# Side-chain chemistry of a nanobody interface with a MerR family regulator

A binder to this site on a MerR family transcriptional regulator from Eubacteriales had to accommodate charged and nonpolar groups at close quarters. Arginine and glutamate side chains lay among isoleucine, leucine and proline, on a surface of helices, short strands and loops with accessible backbone groups. Covering such a surface risks stripping water from polar atoms without supplying new partners.

The binder was a 122-residue nanobody (VHH). All structures and binding effects were computed, and none was measured. Residues are numbered sequentially along each chain, not by an antibody convention.

Target sequence: MLSIGEFSKICKVSTKTLRYYAEIGLILPSEINPETGYRYYAIEQLETMLLIIRLKSYNFSLEEIKQMIESGELYEEKLYVALTRKREDIRKQLHEQKKRLYQLECDISNLKNGKPIMSYLDDIDVELVDVPKM

Starting nanobody: QVQLQESGGGSVQAGGSLTLSCAASGYTYSIDLMGWFRQAPGKENEGVAAILVGSGFATYADSVKGRFTISRDNAKDTVYLRMNSLKPEDTAIYYCASIDKDSDDGGVFDYWGQGTQVTVSS

Predicted starting complex, target first:
């Protein structure tokens, strides 16, 4: 058994965060001393906590992580599906950010060359409405 | 501030049952854990059961395991201790206590009730 302080140090997660995770039922202490209120975690729970940390790093919500951990025997199948969907989401986000960065670089270049940013809007082929030049 | 009030104490014969209640009032959303303690005459205060109010996770002293059940009703800010198969050794003043969410790692219960007497006759 590990005290909440020992578990916190090993997982590099604050005791405050661990108390919150217990409050929402994400990961619970395996034992509480009824005389002190002190919380203890089983060594086997380190693996669960490391999984929670990894899934958080992929921007899964705590609710999504809780649902995956509670899946029982279907856990590995649900995890595989969730990870592959997250991969595709991240690929899409990367693509959109790449497009955004390109447009931003064009705007910076136009400003550096003395072009007003509003004159850039006049070159939109499908728009027939002039915008104010600045 | 939190205020705790116990009720449901009384006298029963060995083998009987009682249910204690602890109603919390005041700043109750600050409560993280609630527990029951007991003090028999001439003995030290001992922890009996505790519950995390958010999740419902419960723990028990070995001396009461399988006989006592702690539960909560968060809508009423109340915890209960259902005591079955009572023994004369369970005779004590029973206290409700709580730990706040912003309290440090335990070892100190922040708020205490006044106590309720439980007497179990042979």

In the starting model, binder Asp32 (CDR1) formed a salt bridge with target Arg39, while Lys101 and Asp105 (CDR3) paired with the target's helical Glu23 and Arg19, respectively. Binder Leu33 (CDR1) and Leu52, Phe57 and Thr59 (CDR2) clustered around Ile32 on a target strand. Framework Phe37 and Gly47 met Glu35 in the following target loop, and CDR3 Gly107 and Phe109 met its neighbor Thr36.

Each variant was made from, and compared with, the current lead, initially this starting design. Mutations always refer to the binder.

## F57E/G106Q

Versus the current lead, F57E/G106Q was predicted to bind far worse. Binder Phe57 had rested against target Ile32, while Gly106 in CDR3 only grazed target Thr36 and Tyr38. The variant had no reliable pose, so new contacts could not be assigned. A carboxylate would be a poor partner for isoleucine, but the two mutations could not be separated. Neither was kept.

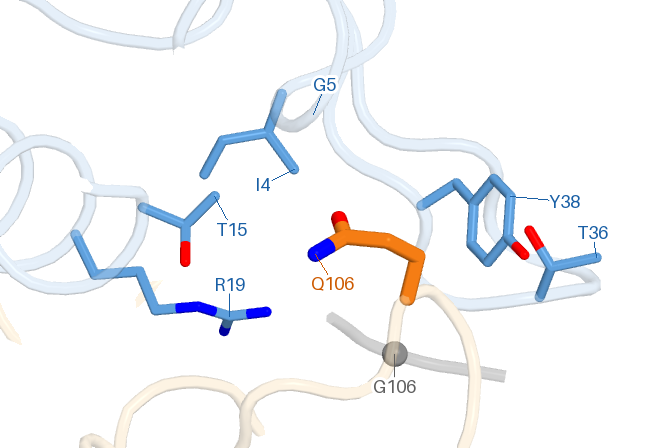
G106Q near target Arg19, Thr36 and Tyr38, with the old side chain in gray, the new one in orange and target residues in blue. In every panel, a dashed line is a polar contact in that particular model; the text counts only contacts that most of the models share.

## D32F

D32F was predicted to be unfavorable for binding and was discarded. The binder's salt bridge to target Arg39 gave way to a phenyl ring lying against Arg19 and Arg39. Binder Asp105 took up a salt bridge with Arg39, but Gly107 lost its backbone hydrogen bond to target Thr36. Although aromatic rings can interact well with arginine, a carboxylate appeared to suit this position better.

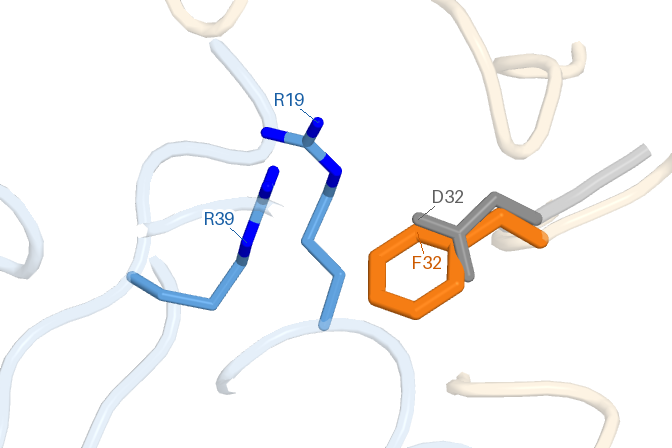
D32F beside target Arg19 and Arg39.

## D32N

Introducing D32N gave looser predicted binding. Binder Asn32 still hydrogen-bonded to target Arg39, but a neutral amide cannot form a salt bridge. Because asparagine nearly matches aspartate in size, this result and D32F together suggested that the negative charge itself mattered. Asp32 was retained.

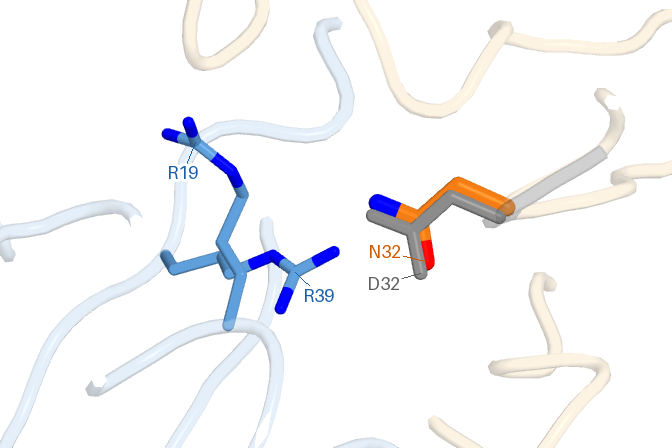
D32N beside target Arg19 and Arg39.

## Y29E/S103R

Y29E/S103R left the nanobody about as good a binder in the prediction. Binder position 29 in CDR1 had no persistent target contact as tyrosine or glutamate, and position 103 in CDR3 only brushed target Arg19 as serine or arginine. The new charges probably remained largely in solvent. The lead was unchanged.

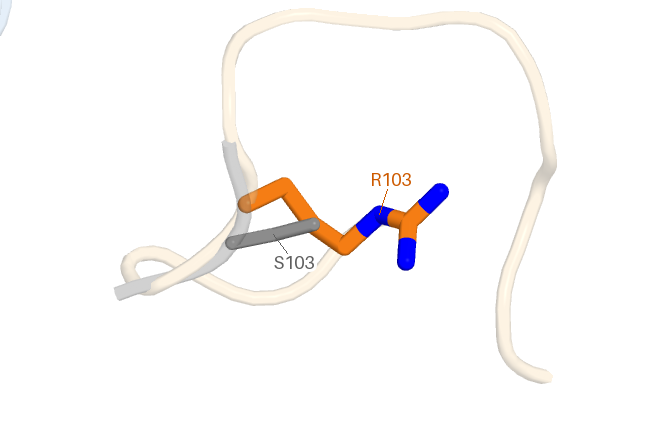
S103R, with no target residue near enough to be drawn.

## F109Y

Compared with the current lead, F109Y was predicted to bind better. The binder's CDR3 ring stayed against target Thr36 and now also hydrogen-bonded to the backbone of Pro34. Binder Ala50 in CDR2 gained contact with that proline, while Asp105 lost its contact with target Tyr38. The added hydroxyl plausibly satisfied a loop carbonyl without giving up the aromatic surface. This variant became the lead.

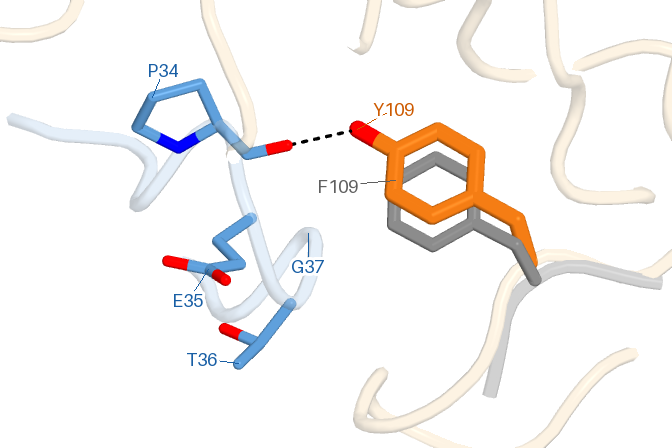
F109Y at the target loop from Pro34 to Gly37.

## F57Y

F57Y was computed to be unfavorable for binding. In the current lead, binder Phe57 lay against target Leu28 and Ile32. Tyr57 kept the Ile32 contact and hydrogen-bonded to the backbone of target Ser30, but no longer met Leu28. The new bond apparently did not repay the lost nonpolar contact and the cost of desolvating a hydroxyl. The same substitution that had helped at position 109 was therefore rejected here.

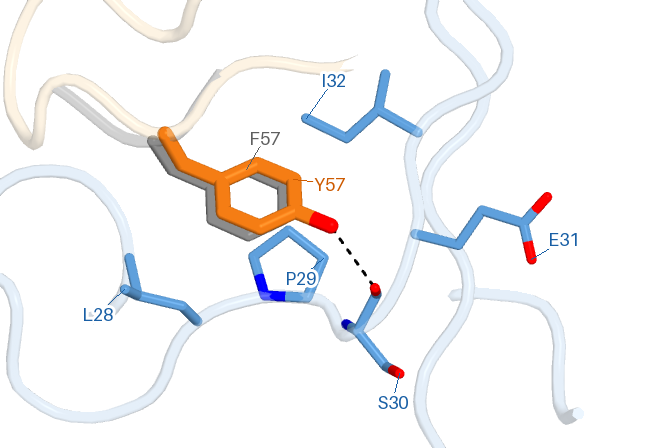
F57Y near target Leu28, Ser30 and Ile32.

## Y109A

With Y109A introduced, predicted binding was far looser. Alanine removed both the ring that met target Thr36 and the hydroxyl that reached the Pro34 backbone, and no dependable pose was obtained. The order of tyrosine, then phenylalanine, then alanine suggested that the ring provided essential support and the hydroxyl refined it. Tyr109 stayed.

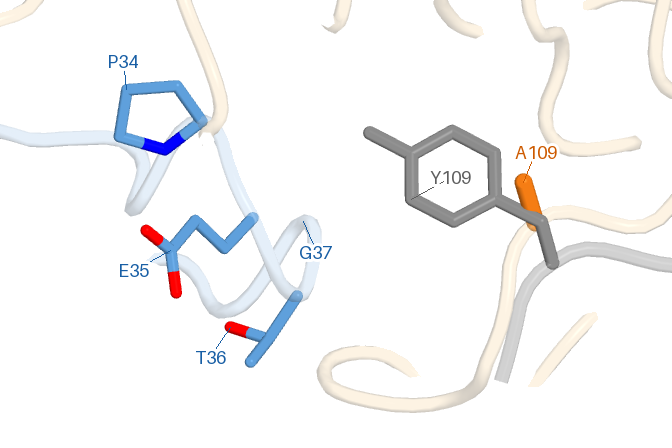
Y109A at the target loop containing Pro34 and Thr36.

## K101Y

K101Y left the nanobody a much weaker predicted binder. Its salt bridge to target Glu23 was replaced by ring contacts with Tyr20 and Glu23, and a new salt bridge from binder Asp32 to target Arg19 did not compensate. Covering the glutamate while removing its countercharge was a likely cause. Lys101 was retained.

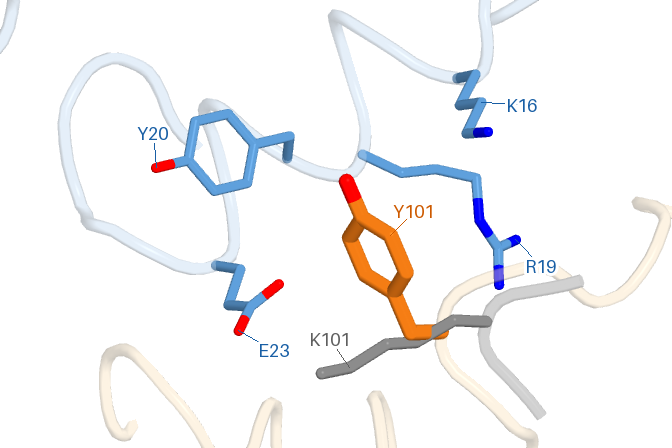
K101Y near target Arg19, Tyr20 and Glu23.

## F57Y/S103R

Relative to the current lead, F57Y/S103R was predicted to bind worse. Binder Tyr57 again traded contact with target Leu28 for a hydrogen bond to the Ser30 backbone, while staying against Ile32. Binder Arg103 hydrogen-bonded through its backbone to target Arg19, which Ser103 had only skimmed. Since F57Y alone had also been unfavorable, it probably explained the decline, and S103R offered no evident rescue. The pair was dropped.

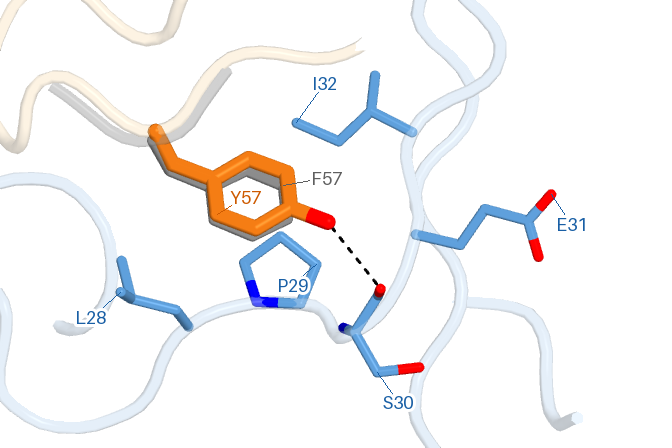
F57Y, from the double variant, near target Leu28, Ser30 and Ile32.

## L52I

L52I was predicted to be favorable for binding. Binder Ile52 preserved the leucine's contacts with target Pro29, Ile32 and Arg39 and also reached the helical Ala22. Nearby, binder Ser55 gained a hydrogen bond to the Ala22 backbone. Moving the side-chain branch closer to the main chain seemed to improve the fit between the target's helix and strands, with no change in size or polarity. The new lead carried F109Y/L52I.

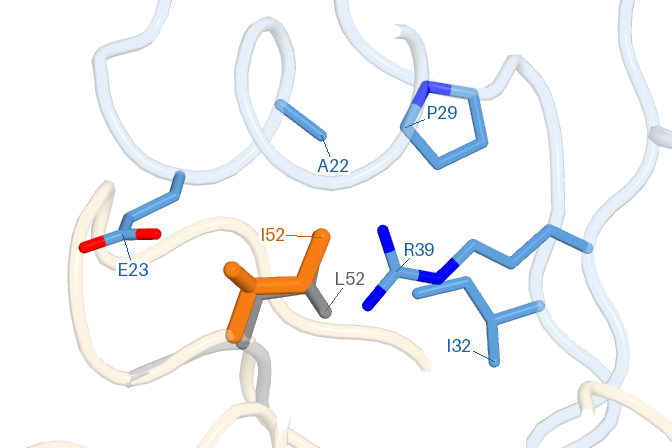
L52I among target Ala22, Pro29, Ile32 and Arg39.

## L33Y/S55T

Introducing L33Y/S55T produced much looser predicted binding. Binder Leu33 had contacted target Ile32, and Ser55 had hydrogen-bonded to the Ala22 backbone and, through its own backbone, to that of Glu23. The variant could not be placed on the target with confidence. Either the larger ring or threonine's extra methyl group might have crowded the interface, but neither was tested alone. Both were discarded.

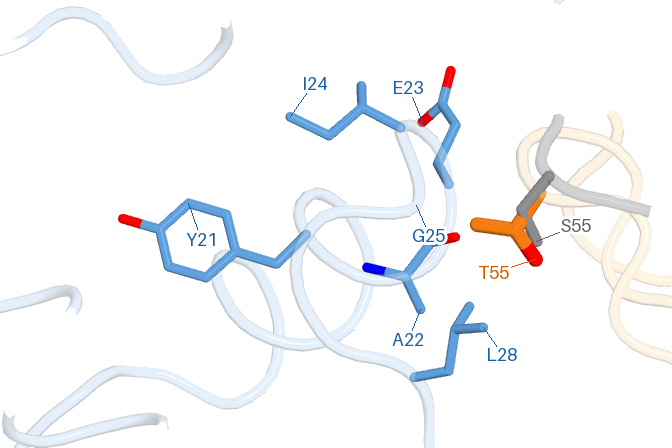
S55T near target Ala22 and Glu23, with the variant laid onto the earlier design's pose.

## V53P/G106N

V53P/G106N left the nanobody a stronger predicted binder. Binder position 53 in CDR2 made no lasting target contact before or after, and position 106 remained at the fringe of target Tyr38. Elsewhere, binder Asp32 gained a salt bridge to target Arg19, and the Tyr109 ring shifted its contact from target Thr36 to Pro34.

Contacts at the mutated positions did not explain the gain. Proline and asparagine both restrict the backbone more than the residues they replaced, so an effect on loop shape was possible, although neither could be credited individually. Both joined F109Y/L52I in the lead.

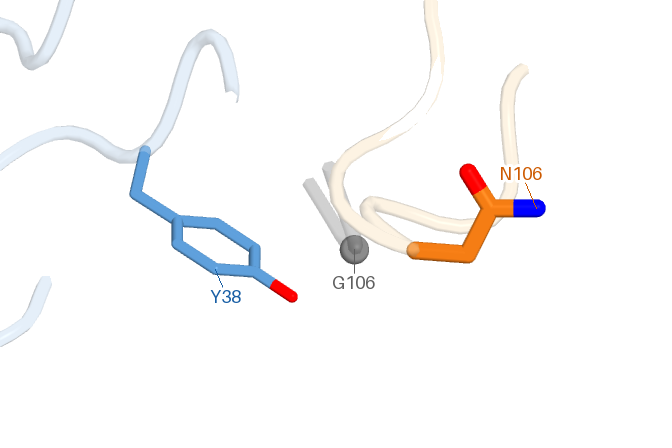
G106N near target Tyr38.

## A50V/S55Y

Versus the current lead, A50V/S55Y was expected to bind worse. Binder Val50 added target Ile32 to the alanine's contact with Pro34. Binder Tyr55 kept the backbone bond to target Glu23 and spread over Ile24, Gly25 and Leu28, but lost the bond to Ala22. Binder Leu33, Gly47 and Pro53 gained contacts with target Gly37, Glu35 and Glu23, respectively.

However, binder Ile52 withdrew from target Pro29 and Ile32, and Asp32 lost its salt bridge to Arg19. The combined bulk may have displaced better interactions than it created, and the pair was rejected.

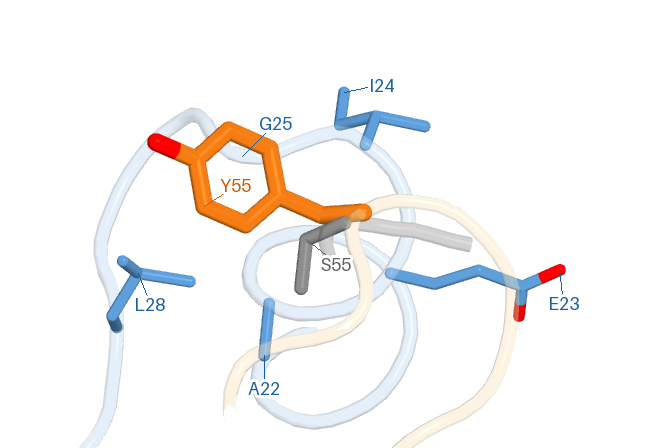
S55Y near target Ala22, Glu23, Ile24, Gly25 and Leu28.

## L33F

L33F was modelled as unfavorable for binding. Binder Phe33 maintained contact with target Ile32 and extended to Gly37, but binder Ile52 and Phe57 both lost target Pro29, and the Tyr109 ring lost Pro34. The larger side chain may have wedged its neighbors away from the target, a reading also compatible with L33Y/S55T. Leu33 was kept.

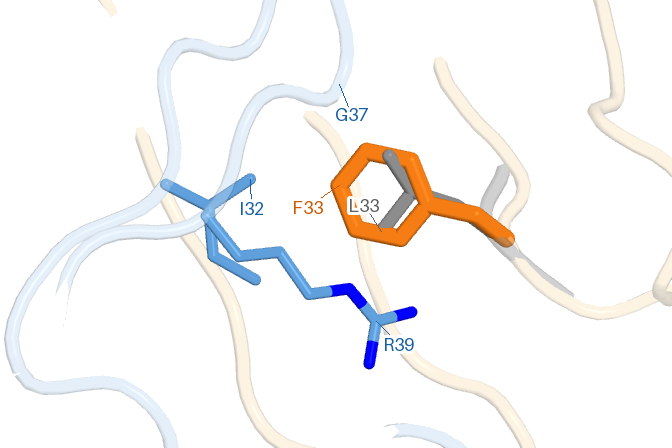
L33F near target Ile32, Gly37 and Arg39.

## S55G/F57P

When S55G/F57P was introduced, predicted binding loosened sharply. Binder Gly55 held neither of the serine's hydrogen bonds to target Ala22 and Glu23. Binder Pro57 reached only target Leu28, whereas the phenyl ring had also covered Pro29 and Ile32. Binder Ile52 lost target Ile32 and Arg39, and the Tyr109 ring lost Pro34.

Binder Leu33, Gly47 and Pro53 made the same gains as in A50V/S55Y, again without a net benefit. The two mutations together probably disrupted the seating of CDR2, and neither was carried forward.

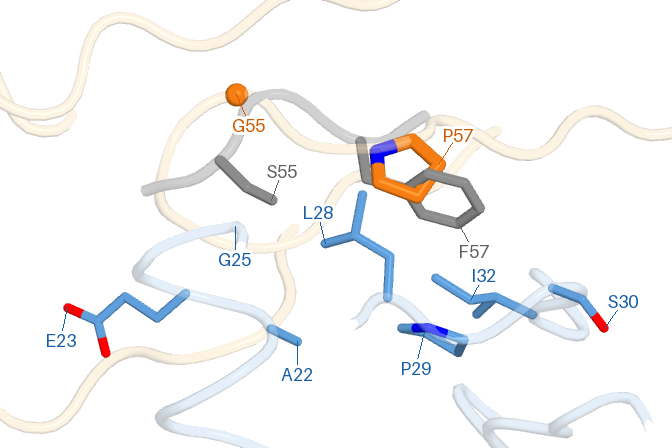
S55G/F57P near target Ala22, Glu23, Leu28, Pro29 and Ile32.

## K101S/G107S

K101S/G107S left the nanobody a weaker binder in the prediction. Binder Ser101 had no stable target contact in place of the salt bridge to Glu23. Binder Ser107 leaned against target Tyr38 but lacked the backbone hydrogen bond that Gly107 had made to it. Binder Asp105 also lost its salt bridge to target Arg19, and the Tyr109 ring lost Pro34.

New hydrogen bonds from binder Ser30 to target Glu23 and from the binder Asp32 backbone to target Arg39 did not make up the difference. The result agreed with K101Y, although G107S could have contributed. The lead stood.

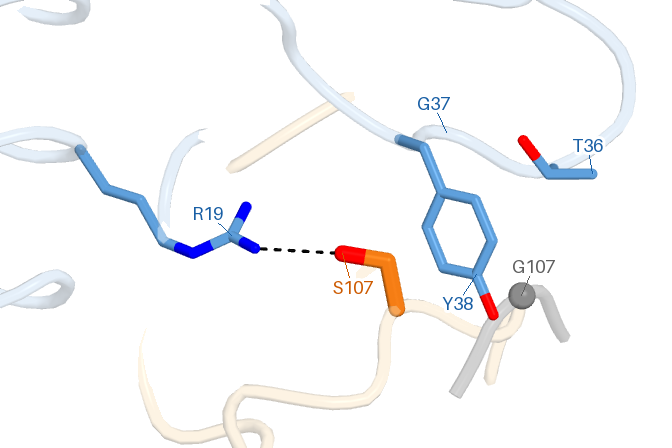
G107S near target Arg19, Thr36 and Tyr38, with the old binder laid onto the new pose.

## G54A/G107E

Compared with the current lead, G54A/G107E was predicted to bind far worse. Binder Ala54 in CDR2 pressed against target Glu23, which the glycine had scarcely reached. Binder Glu107 exchanged the backbone bond to target Tyr38 for a side-chain contact and formed a salt bridge with Arg19, while binder Asp105 lost its own bridge to that arginine. Binder Leu33 gained target Gly37, but Ile52 lost Ala22 and the Tyr109 ring lost Pro34.

The new ion pair thus seemed merely to replace an existing one. Either glycine might have been needed for a close approach, and both were retained.

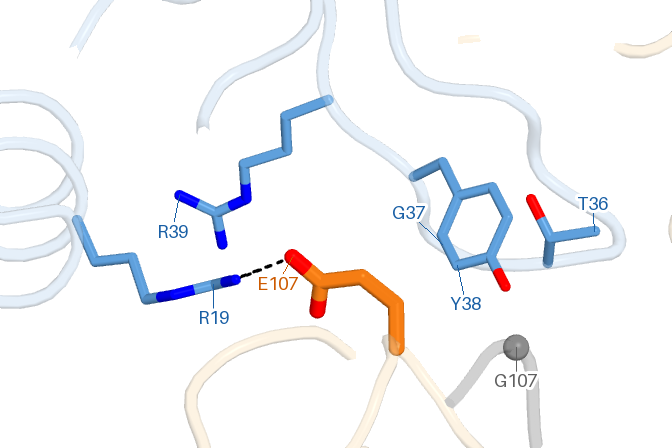
G107E near target Arg19, Tyr38 and Arg39, with the old binder laid onto the new pose.

## Final design

The best design carried L52I/V53P/G106N/F109Y. It was predicted to bind far better than the starting nanobody, and its interface was modelled with confidence.

Final nanobody: QVQLQESGGGSVQAGGSLTLSCAASGYTYSIDLMGWFRQAPGKENEGVAAIIPGSGFATYADSVKGRFTISRDNAKDTVYLRMNSLKPEDTAIYYCASIDKDSDDNGVYDYWGQGTQVTVSS

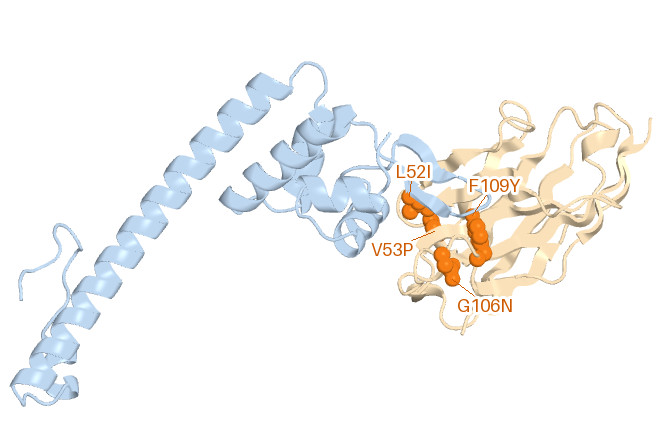
The final complex, with the target in pale blue, the binder in pale orange and side chains that differ from the start as orange spheres.

## What the predictions favored at this site

The predictions favored a closely fitted nonpolar core with complementary charges beside it. Target Ile32 and the nearby Ala22, Leu28 and Pro29 were best covered by binder Leu33, Ile52 and Phe57, with Thr59 also bonding to the Ile32 backbone. Target Arg19 and Arg39 called for carboxylates, supplied by binder Asp32 and Asp105, and target Glu23 for a positive partner, supplied by Lys101.

At the target's Pro34 loop, a ring with a hydroxyl was preferred at binder position 109, supported by Ala50 and framework Phe37. Small residues, binder Ser55 and Gly107, made hydrogen bonds involving the backbone at the target's helix end and at Tyr38, although they were only ever changed alongside other positions. Binder Pro53 and Asn106 were favored as a pair for reasons that remained unclear.

The predictions argued against removing the charge at binder position 32 or 101, truncating Tyr109, adding a hydroxyl to Phe57 or enlarging Leu33. With less certainty, they also disfavored extra bulk at positions 50, 54, 55 and 107. A new contact offered little predicted benefit when it displaced an established one.